How does an antibody grip a surface where greasy side chains lie among acids, bases and amides? It must cover the hydrophobic parts while giving each polar group it buries a partner to replace water. That is the problem posed by this site on a Roadblock/LAMTOR2 domain-containing protein from Methanomicrobia.

Target sequence: MSEKECNLSLDELLKFDGVMAAGIFSPDGKLVEYKSKTEMPKVMAVMTAKFCGAVNMMFDALASAYTELYKMNWVPQNNWMYSGGDWIVMISGTRGVFVEKSKADIEKILKGLGMC

Starting antibody Fv: VH: QVQLVESGGGVVRPGRSLRLSCAASGFYFFERGMNWVRQAPGKGLEWVAYISYNGFLKYYRDSVKGRFTISRDDSKNTLYLQMNSLRTEDTAVYYCARVKNVASSIFSVFEVMDVWGLGTTVTVSS VL: DIVMTQSPLSLSVTPGEPASISCRSSQSVQTLGGNNLLDWYLQKPGHSPQLLIYLASNRFYGVPDRFSGSGSGTEYTLKISRVEAEDVGVYYCMQSLQASLTFGQGTKLEIK

The two are predicted to dock like this:
């Protein structure tokens, strides 16, 4: 994967071991696109996008505070993951994946989500 | 093909206003922060303003605070710079530039400007 | 604001010879984690700027390996091992440690 193309397509993200679903959401939490190896109800994808947008906004508030008060150059990357049961939800900015915890190569997937 | 095209420049008298636009294509605009950078005739590059990908963070160089407003309309894939109370020292070519994240590790991610527009010329003279 | 000072401001080089451009910051542009937030841009005649080097020493995609960056803290250097005709233009360093991003004055590279 070259630096120029570290923002992989959803089809390319789905090729990583363990990745079950991949999606793109707008900053205000609207689902833009998703693809899944398994049947995933659209309502679940829409709800997930809303939560991801809300979480990103909370981190942006923190970044703003540190930048304004302490001249830290906190840029809003919104790289986070949540481990629940056998699955991880991994987010970078406006893109995310659901991945099986036992198969996940966290660094490789984060780079594919646009963290390069 | 990734492309940024600025427009809205012109010749105006001091104290007047202009709005610059930067039309983006070839990428998901809503995923990327943006900068305005200007270059006065025969001079170097000068950063003007920044807006984060979701529009929550906006930063300005001190000399334009209160006069310039950066904004974005993701439905139109367009970045804006509203320039009020223009001064002769605002005369420059104005570039929009797309932010790219670069990383030294998964915990150390920073921003650079990977794609620049063609520029639009603003001339402020009496 | 962090002031970035480049040296020299103009440089005339015979093709095939090396070139070196320095950039000094008025205060350290190194993060607490040791990352040097210093980038190099090139503006070729009649063109928009393009990224060359990020985080002091990393070449951006498509940048030839004759370009290298080094330095830390307040002193940084861009080197071109063998200058080619396509390398003409104005080189700018820029710091991104503080939100008021600042560029150096530029170094104009010409071919003799």
């Amino acid at each position: 994967m070259s630096e120029k193309e570290c923002n992989l397509s959803l089809d390319e993200l789905l090729k990583f071991d363990g990745v079950m679903a991949a999606g793109i959401f707008s900053p205000d939490g609207k689902l833009v696109e998703y693809k899944s190896k398994t049947e995933m109800p659209k309502v679940m994808a829409v709800m997930t996008a809303k939560f991801c947008g809300a979480v990103n906004m909370m981190f942006d508030a923190l970044a703003s505070a540190y930048t304004e008060l302490y001249k830290m150059n906190w840029v809003p990357q919104n790289n986070w993951m949540y481990s629940g049961g056998d699955w991880i939800v991994m987010i970078s900015g406006t893109r995310g994946v659901f991945v099986e915890k036992s198969k996940a190569d966290i660094e490789k997937i984060l780079k594919g989500l646009g963290m390069c | 093909q990734v492309q940024l095209v600025e427009s809205g420049g012109g010749v105006v008298r001091p104290g007047r206003s202009l709005r610059l636009s930067c039309a983006a294509s070839g990428f998901y605009f809503f995923e990327r922060g943006m900068n305005w950078v200007r270059q006065a005739p025969g001079k170097g590059l000068e950063w003007v303003a920044y807006i984060s990908y979701n529009g929550f963070l906006k930063y300005y160089r001190d000399s334009v605070k209160g006069r310039f407003t950066i904004s974005r309309d993701d439905s139109k894939n367009t970045l804006y710079l509203q320039m009020n109370s223009l001064r002769t020292e605002d005369t420059a070519v104005y570039y929009c530039a797309r932010v790219k994240n670069v990383a030294s590790s998964i915990f150390s991610v920073f921003e650079v400007m990977d794609v620049w527009g063609l520029g639009t010329t603003v001339t402020v003279s009496s | 604001d962090i002031v970035m000072t480049q040296s020299p401001l103009s440089l005339s080089v015979t093709p095939g010879e090396p070139a070196s451009i320095s950039c000094r910051s008025s205060q350290s542009v190194q993060t607490l984690g040791g990352n040097n937030l210093l980038d190099w841009y090139l503006q070729k005649p009649g063109h928009s700027p393009q990224l060359l080097i990020y985080l002091a020493s990393n070449r951006f995609y498509g940048v030839p390996d004759r370009f290298s960056g080094s330095g830390s803290g307040t002193e940084y250097t861009l080197k071109i091992s063998r200058v080619e005709a396509e390398d003409v233009g104005v080189y700018y360093c820029m710091q991104s440690l503080q939100a008021s991003l600042t560029f150096g004055q530029g170094t104009k590279l010409e071919i003799k």

Nothing here is measured; all structures and binding effects are computed predictions. Numbering runs sequentially along each chain. Edits are always to the antibody, and any other numbered residue without a chain label is the target's.

Problem: Do heavy-chain Tyr28Leu and Ile106Val together hurt or help predicted binding?

Solution: Neither, by prediction, so the start remains the running best. In CDR-H1, leucine forfeits tyrosine's hydrogen bond to Glu33 and only grazes Ile24. In CDR-H3, valine keeps contact with Glu107 and Met115 and adds Leu110, perhaps compensating.

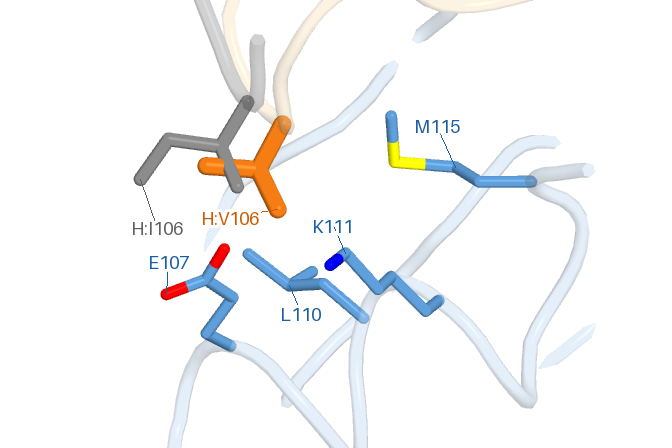
Heavy-chain Ile106Val is shown near Glu107, Leu110 and Met115, with the old side chain gray, the new one orange and target residues blue. In every panel, a dashed line is a polar contact in that particular model; the discussion ignores those that don't recur across predictions.

Problem: Does the light-chain Leu97Tyr variant gain or lose predicted affinity?

Solution: It gains predicted affinity and becomes the running best. Leucine in CDR-L3 only brushes Lys71 and Asn73, whereas tyrosine forms a hydrogen bond with Asn73. That bond joins two backbones, so the ring may help by positioning the loop.

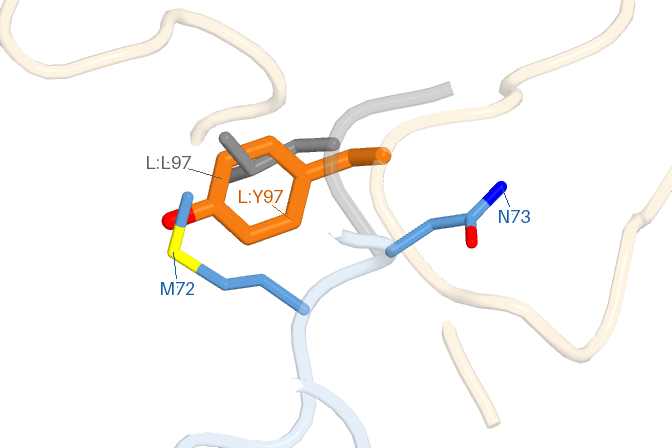
Light-chain Leu97Tyr is shown with Met72 and Asn73.

Problem: Is light-chain Tyr61Arg likely to raise or lower predicted affinity?

Solution: It is predicted to lower it, and the edit is dropped. This CDR-L2 tyrosine rests against Ser2 and Glu3. The variant has no reliable modelled structure, so contacts cannot explain the loss.

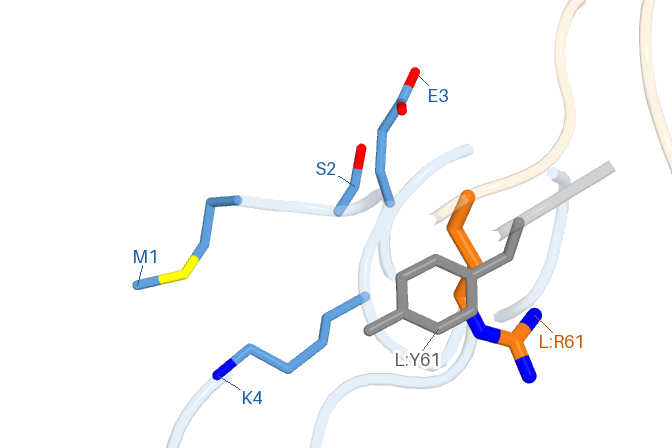
Light-chain Tyr61Arg is shown with Met1 through Lys4.

Problem: Relative to the running best, is heavy-chain Glu31Asp predicted to make a tighter or a looser binder?

Solution: Far looser, in prediction. The CDR-H1 glutamate, which stays, touches and hydrogen-bonds to Thr94 and forms a salt bridge with Arg95. Aspartate, one carbon shorter, may not reach both, though its placement is uncertain.

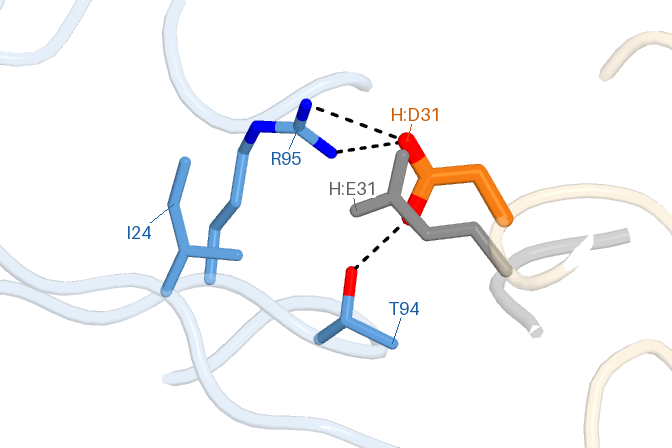
Heavy-chain Glu31Asp is shown with Ile24, Thr94 and Arg95.

Problem: Do heavy-chain Asp114His and light-chain Tyr97Ser hurt or help?

Solution: Neither, as computed, and the running best stands. Histidine removes a CDR-H3 negative charge close to Glu3, while serine loses the backbone bond to Asn73. Relief of repulsion may offset the lost bond.

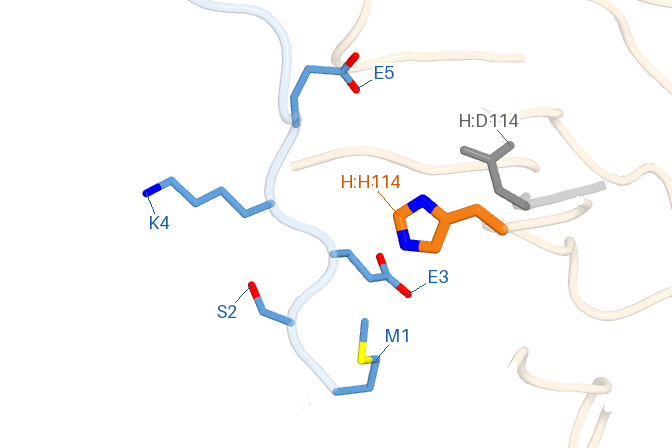
Heavy-chain Asp114His is shown with Glu3 and its neighbours.

Problem: With heavy-chain Asn54His and light-chain Tyr61Asn, is modelled affinity gained or lost?

Solution: A loss is predicted, so both are dropped. The original CDR-H2 asparagine lies against Pro27 and hydrogen-bonds to Asp60, and the tyrosine covers Ser2 and Glu3. The variant cannot be placed reliably, and neither edit can be singled out.

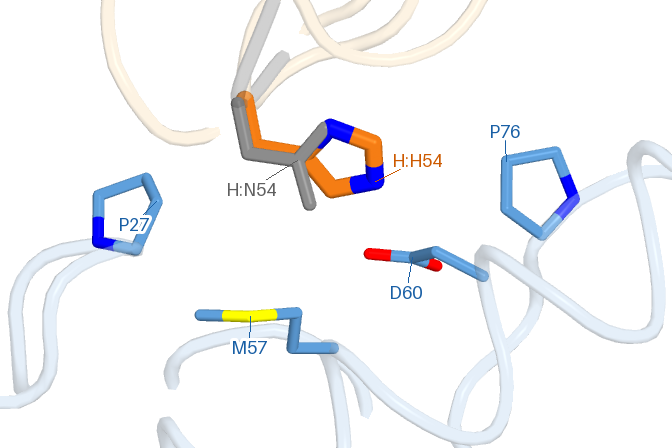
Heavy-chain Asn54His is shown with Pro27 and Asp60.

Problem: Are heavy-chain Asn54Ser and Ala103Tyr likely to raise or lower computed affinity?

Solution: They are predicted to raise it greatly, and this variant becomes the running best. Serine gives up Pro27 but keeps the bond to Asp60. In CDR-H3, tyrosine presses against Met115, which alanine scarcely reaches, and heavy-chain Ile106 joins it there. Aromatic rings suit methionine's polarizable side chain, a plausible contribution, but the gain belongs to the pair.

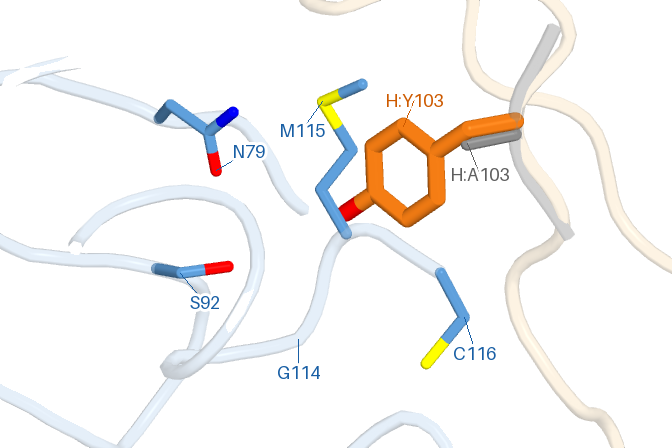
Heavy-chain Ala103Tyr is shown with Asn79, Met115 and Cys116.

Problem: Are heavy-chain Tyr28Val and Phe56Tyr expected to make a tighter or a looser binder?

Solution: Neither; modelled affinity about matches the running best, which stays. Valine loses Ile24 and Glu33, and the new CDR-H2 tyrosine keeps Asp60 but leaves Ala61. These lost contacts seem to matter little.

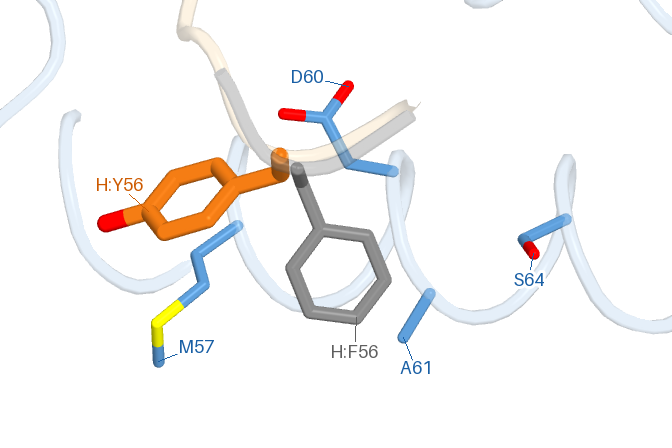
Heavy-chain Phe56Tyr is shown with Asp60 and Ala61.

Problem: Do heavy-chain Ser54Tyr and Phe56Val hurt or help?

Solution: They hurt predicted binding and are dropped. Tyrosine trades serine's bond to Asp60 for one to the Gly53 backbone, also touching Pro27, Asn56 and Met57. Valine surrenders most of phenylalanine's contact with Asp60 and Ala61. The new contacts apparently cannot repay a poorer fit around Asp60.

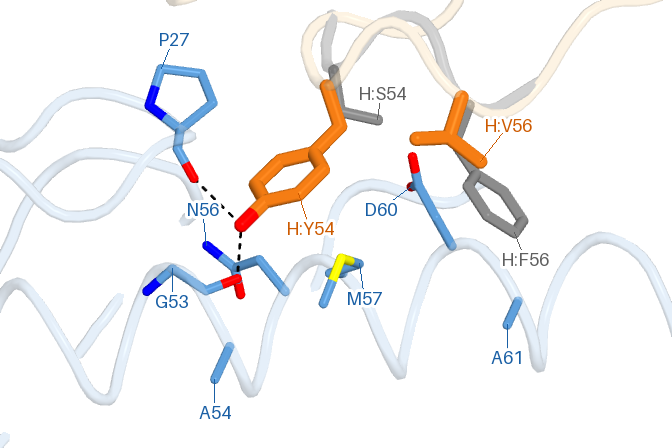
Heavy-chain Ser54Tyr and Phe56Val are shown with Gly53, Asp60 and Ala61.

Problem: With heavy-chain Glu31Asp and Tyr50Trp, is predicted affinity gained or lost?

Solution: Computed affinity falls sharply, and neither edit is kept. Tryptophan in CDR-H2 meets Pro76 more fully than tyrosine does. Aspartate still bonds to Thr94 but loses the Arg95 salt bridge. Since this shortening is also costly alone, reach probably matters here.

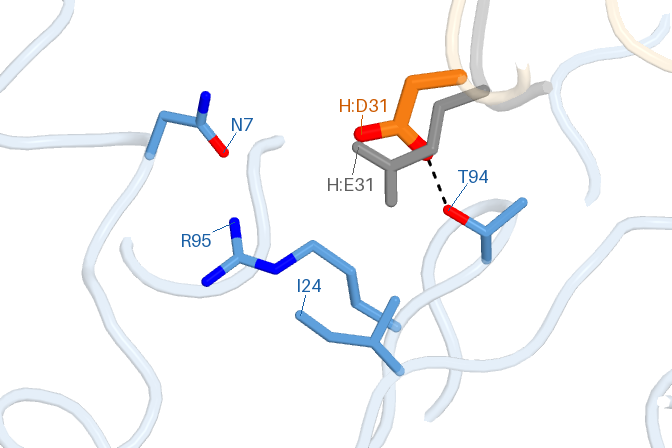
Heavy-chain Glu31Asp is shown with Asn7, Thr94 and Arg95.

Problem: Is heavy-chain Tyr59Ala likely to raise or lower modelled affinity?

Solution: It is expected to lower it, so this CDR-H2 tyrosine stays. Its ring lies on Thr67 in a target helix, whereas alanine makes no lasting contact. Heavy-chain Leu57 also slips off Asp60, suggesting that the ring helps seat its loop.

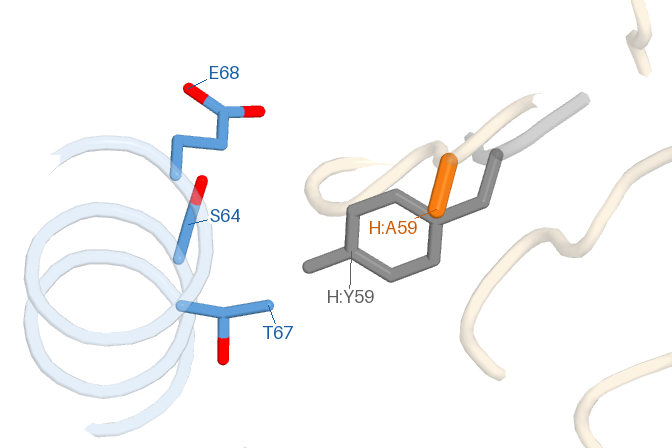
Heavy-chain Tyr59Ala is shown with Ser64, Thr67 and Glu68.

Problem: Is heavy-chain Arg32Glu expected to make a tighter or a looser binder?

Solution: Looser, by prediction, and the edit is dropped. Arginine only skims Asn7 and glutamate finds no stable partner, so direct contacts explain little. Neighbouring heavy-chain Glu31 loses its packing against Arg95, hinting that the charge reversal disturbs CDR-H1.

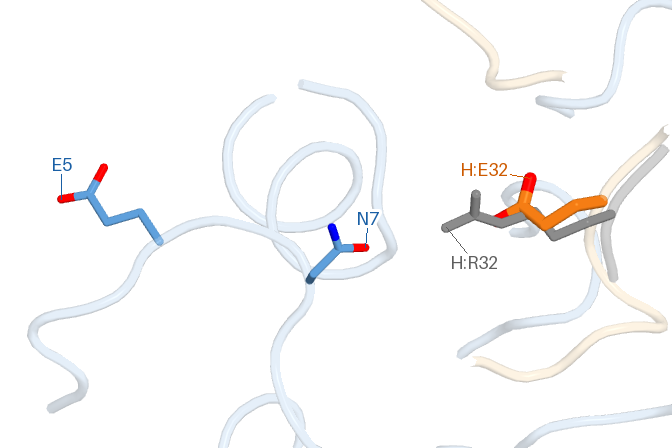
Heavy-chain Arg32Glu is shown with Glu5 and Asn7.

Problem: Does heavy-chain Ser54Tyr alone hurt or help?

Solution: It hurts modelled binding, so serine stays. Tyrosine reaches Pro27 and Gly53 and hydrogen-bonds to Asn56 instead of Asp60. Although heavy-chain Ser52 picks up a bond to Asp60, heavy-chain Tyr53 loses packing against Pro27 and Asp60. The added bulk may be displacing its neighbour.

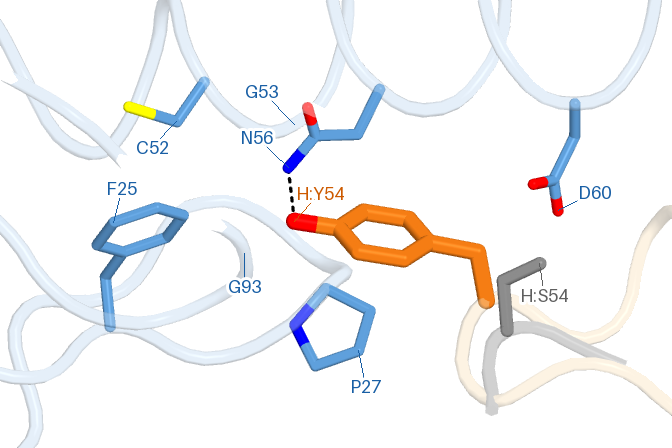
Heavy-chain Ser54Tyr is shown with Pro27, Asn56 and Asp60.

Problem: With heavy-chain Ile106Leu and light-chain Tyr61Ser, is computed affinity gained or lost?

Solution: Neither; expected affinity holds, as does the running best. Leucine exchanges Glu107 for Lys111 while retaining the hydrophobic Leu110 and Met115. Serine lets go of Glu3, so the light-chain ring seems dispensable in this pairing.

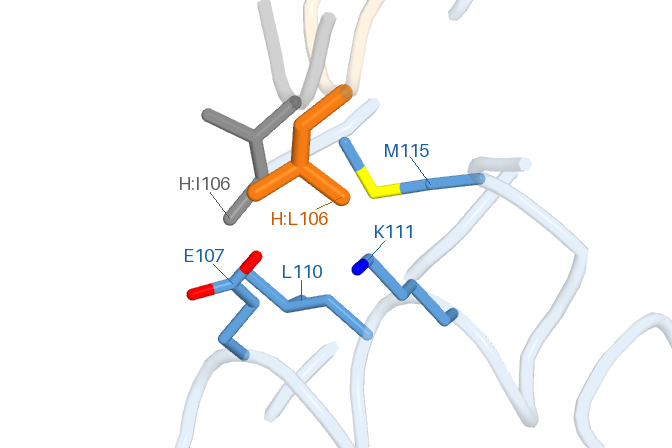
Heavy-chain Ile106Leu is shown with Leu110, Lys111 and Met115.

Problem: Are heavy-chain Tyr53Asn and Leu57Arg likely to raise or lower predicted affinity?

Solution: They are expected to raise it, and both CDR-H2 edits enter the running best. Asparagine gives up tyrosine's hydrogen bond to Asp60 and only grazes Pro27 and Thr94. Arginine preserves leucine's packing against Ser64 and Pro76 while adding a salt bridge to Asp60, and heavy-chain Tyr103 gains a hydrogen bond to Asn78. A charged partner may suit Asp60 better, though neither edit is tested alone.

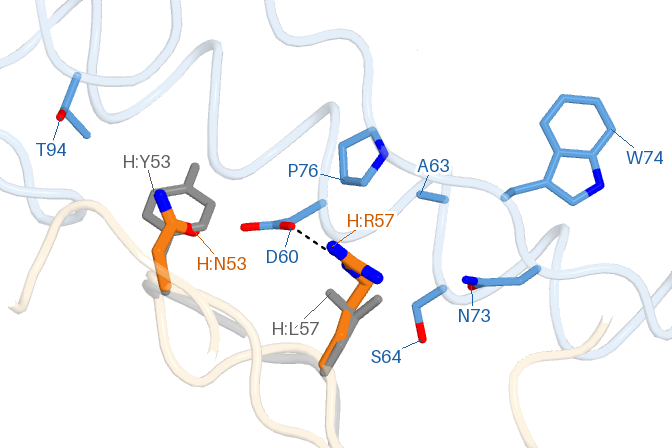
Heavy-chain Leu57Arg and Tyr53Asn are shown with Asp60, Ser64, Pro76 and Thr94.

Problem: Are heavy-chain Asn101Leu and Tyr103Ile predicted to make a tighter or a looser binder?

Solution: Far looser, as computed, and both are dropped. Isoleucine still covers Met115 and Cys116, but both CDR-H3 hydrogen bonds to Asn78 vanish, as does the salt bridge from heavy-chain Arg57 to Asp60. Hydrocarbon side chains cannot hydrogen-bond to an amide, which probably contributes to the loss.

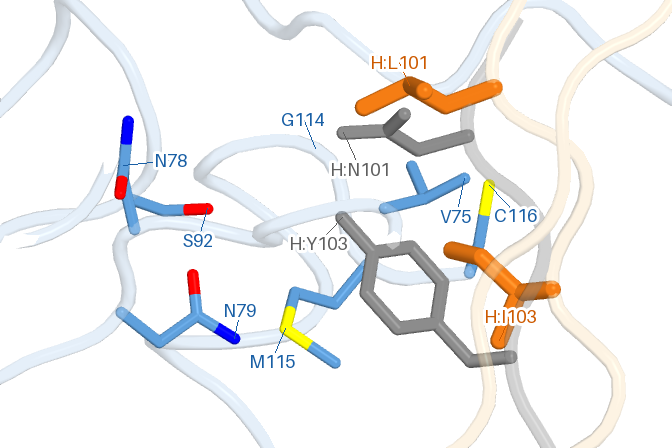
Heavy-chain Tyr103Ile and Asn101Leu are shown with Val75, Asn78 and Met115.

The best design in this ranked series carries light-chain Leu97Tyr and heavy-chain Tyr53Asn, Asn54Ser, Leu57Arg and Ala103Tyr. Its interface is modelled with confidence, and it is predicted to bind far better than the start.

Final sequence: VH: QVQLVESGGGVVRPGRSLRLSCAASGFYFFERGMNWVRQAPGKGLEWVAYISNSGFRKYYRDSVKGRFTISRDDSKNTLYLQMNSLRTEDTAVYYCARVKNVYSSIFSVFEVMDVWGLGTTVTVSS VL: DIVMTQSPLSLSVTPGEPASISCRSSQSVQTLGGNNLLDWYLQKPGHSPQLLIYLASNRFYGVPDRFSGSGSGTEYTLKISRVEAEDVGVYYCMQSYQASLTFGQGTKLEIK

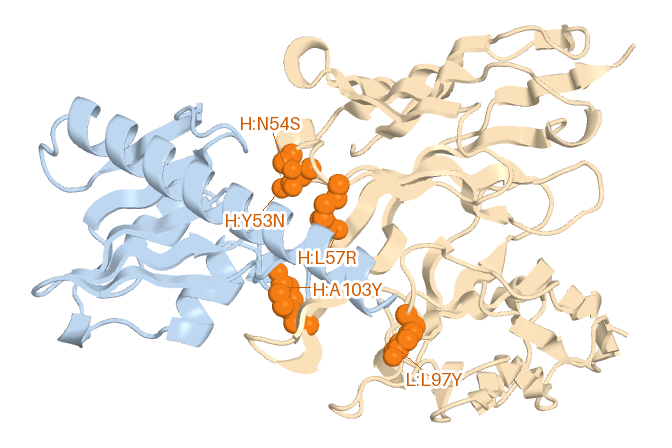
The final complex shows the target in pale blue and the binder in pale orange, with side chains that differ from the start as orange spheres.

What, then, does this target want? The predictions favor well-placed polar partners: heavy-chain Glu31, long enough to reach Arg95; small heavy-chain Ser54 and positive heavy-chain Arg57 at Asp60; and heavy-chain Asn101 and heavy-chain Tyr103 at Asn78. Around these, they favor packing, with the ring of heavy-chain Tyr103 on Met115, a branched hydrophobic residue at heavy-chain position 106, and aromatics at heavy-chain positions 56 and 59 along the helix. At light-chain position 97, beside Asn73, they prefer tyrosine to leucine, while heavy-chain position 28 appears tolerant.

In the heavy chain, they disfavor a shorter acid at position 31, charge reversal at 32, a bulky ring at 54, alanine at 59, and purely hydrophobic residues at 101 and 103 together. In the light chain, they disfavor arginine at position 61.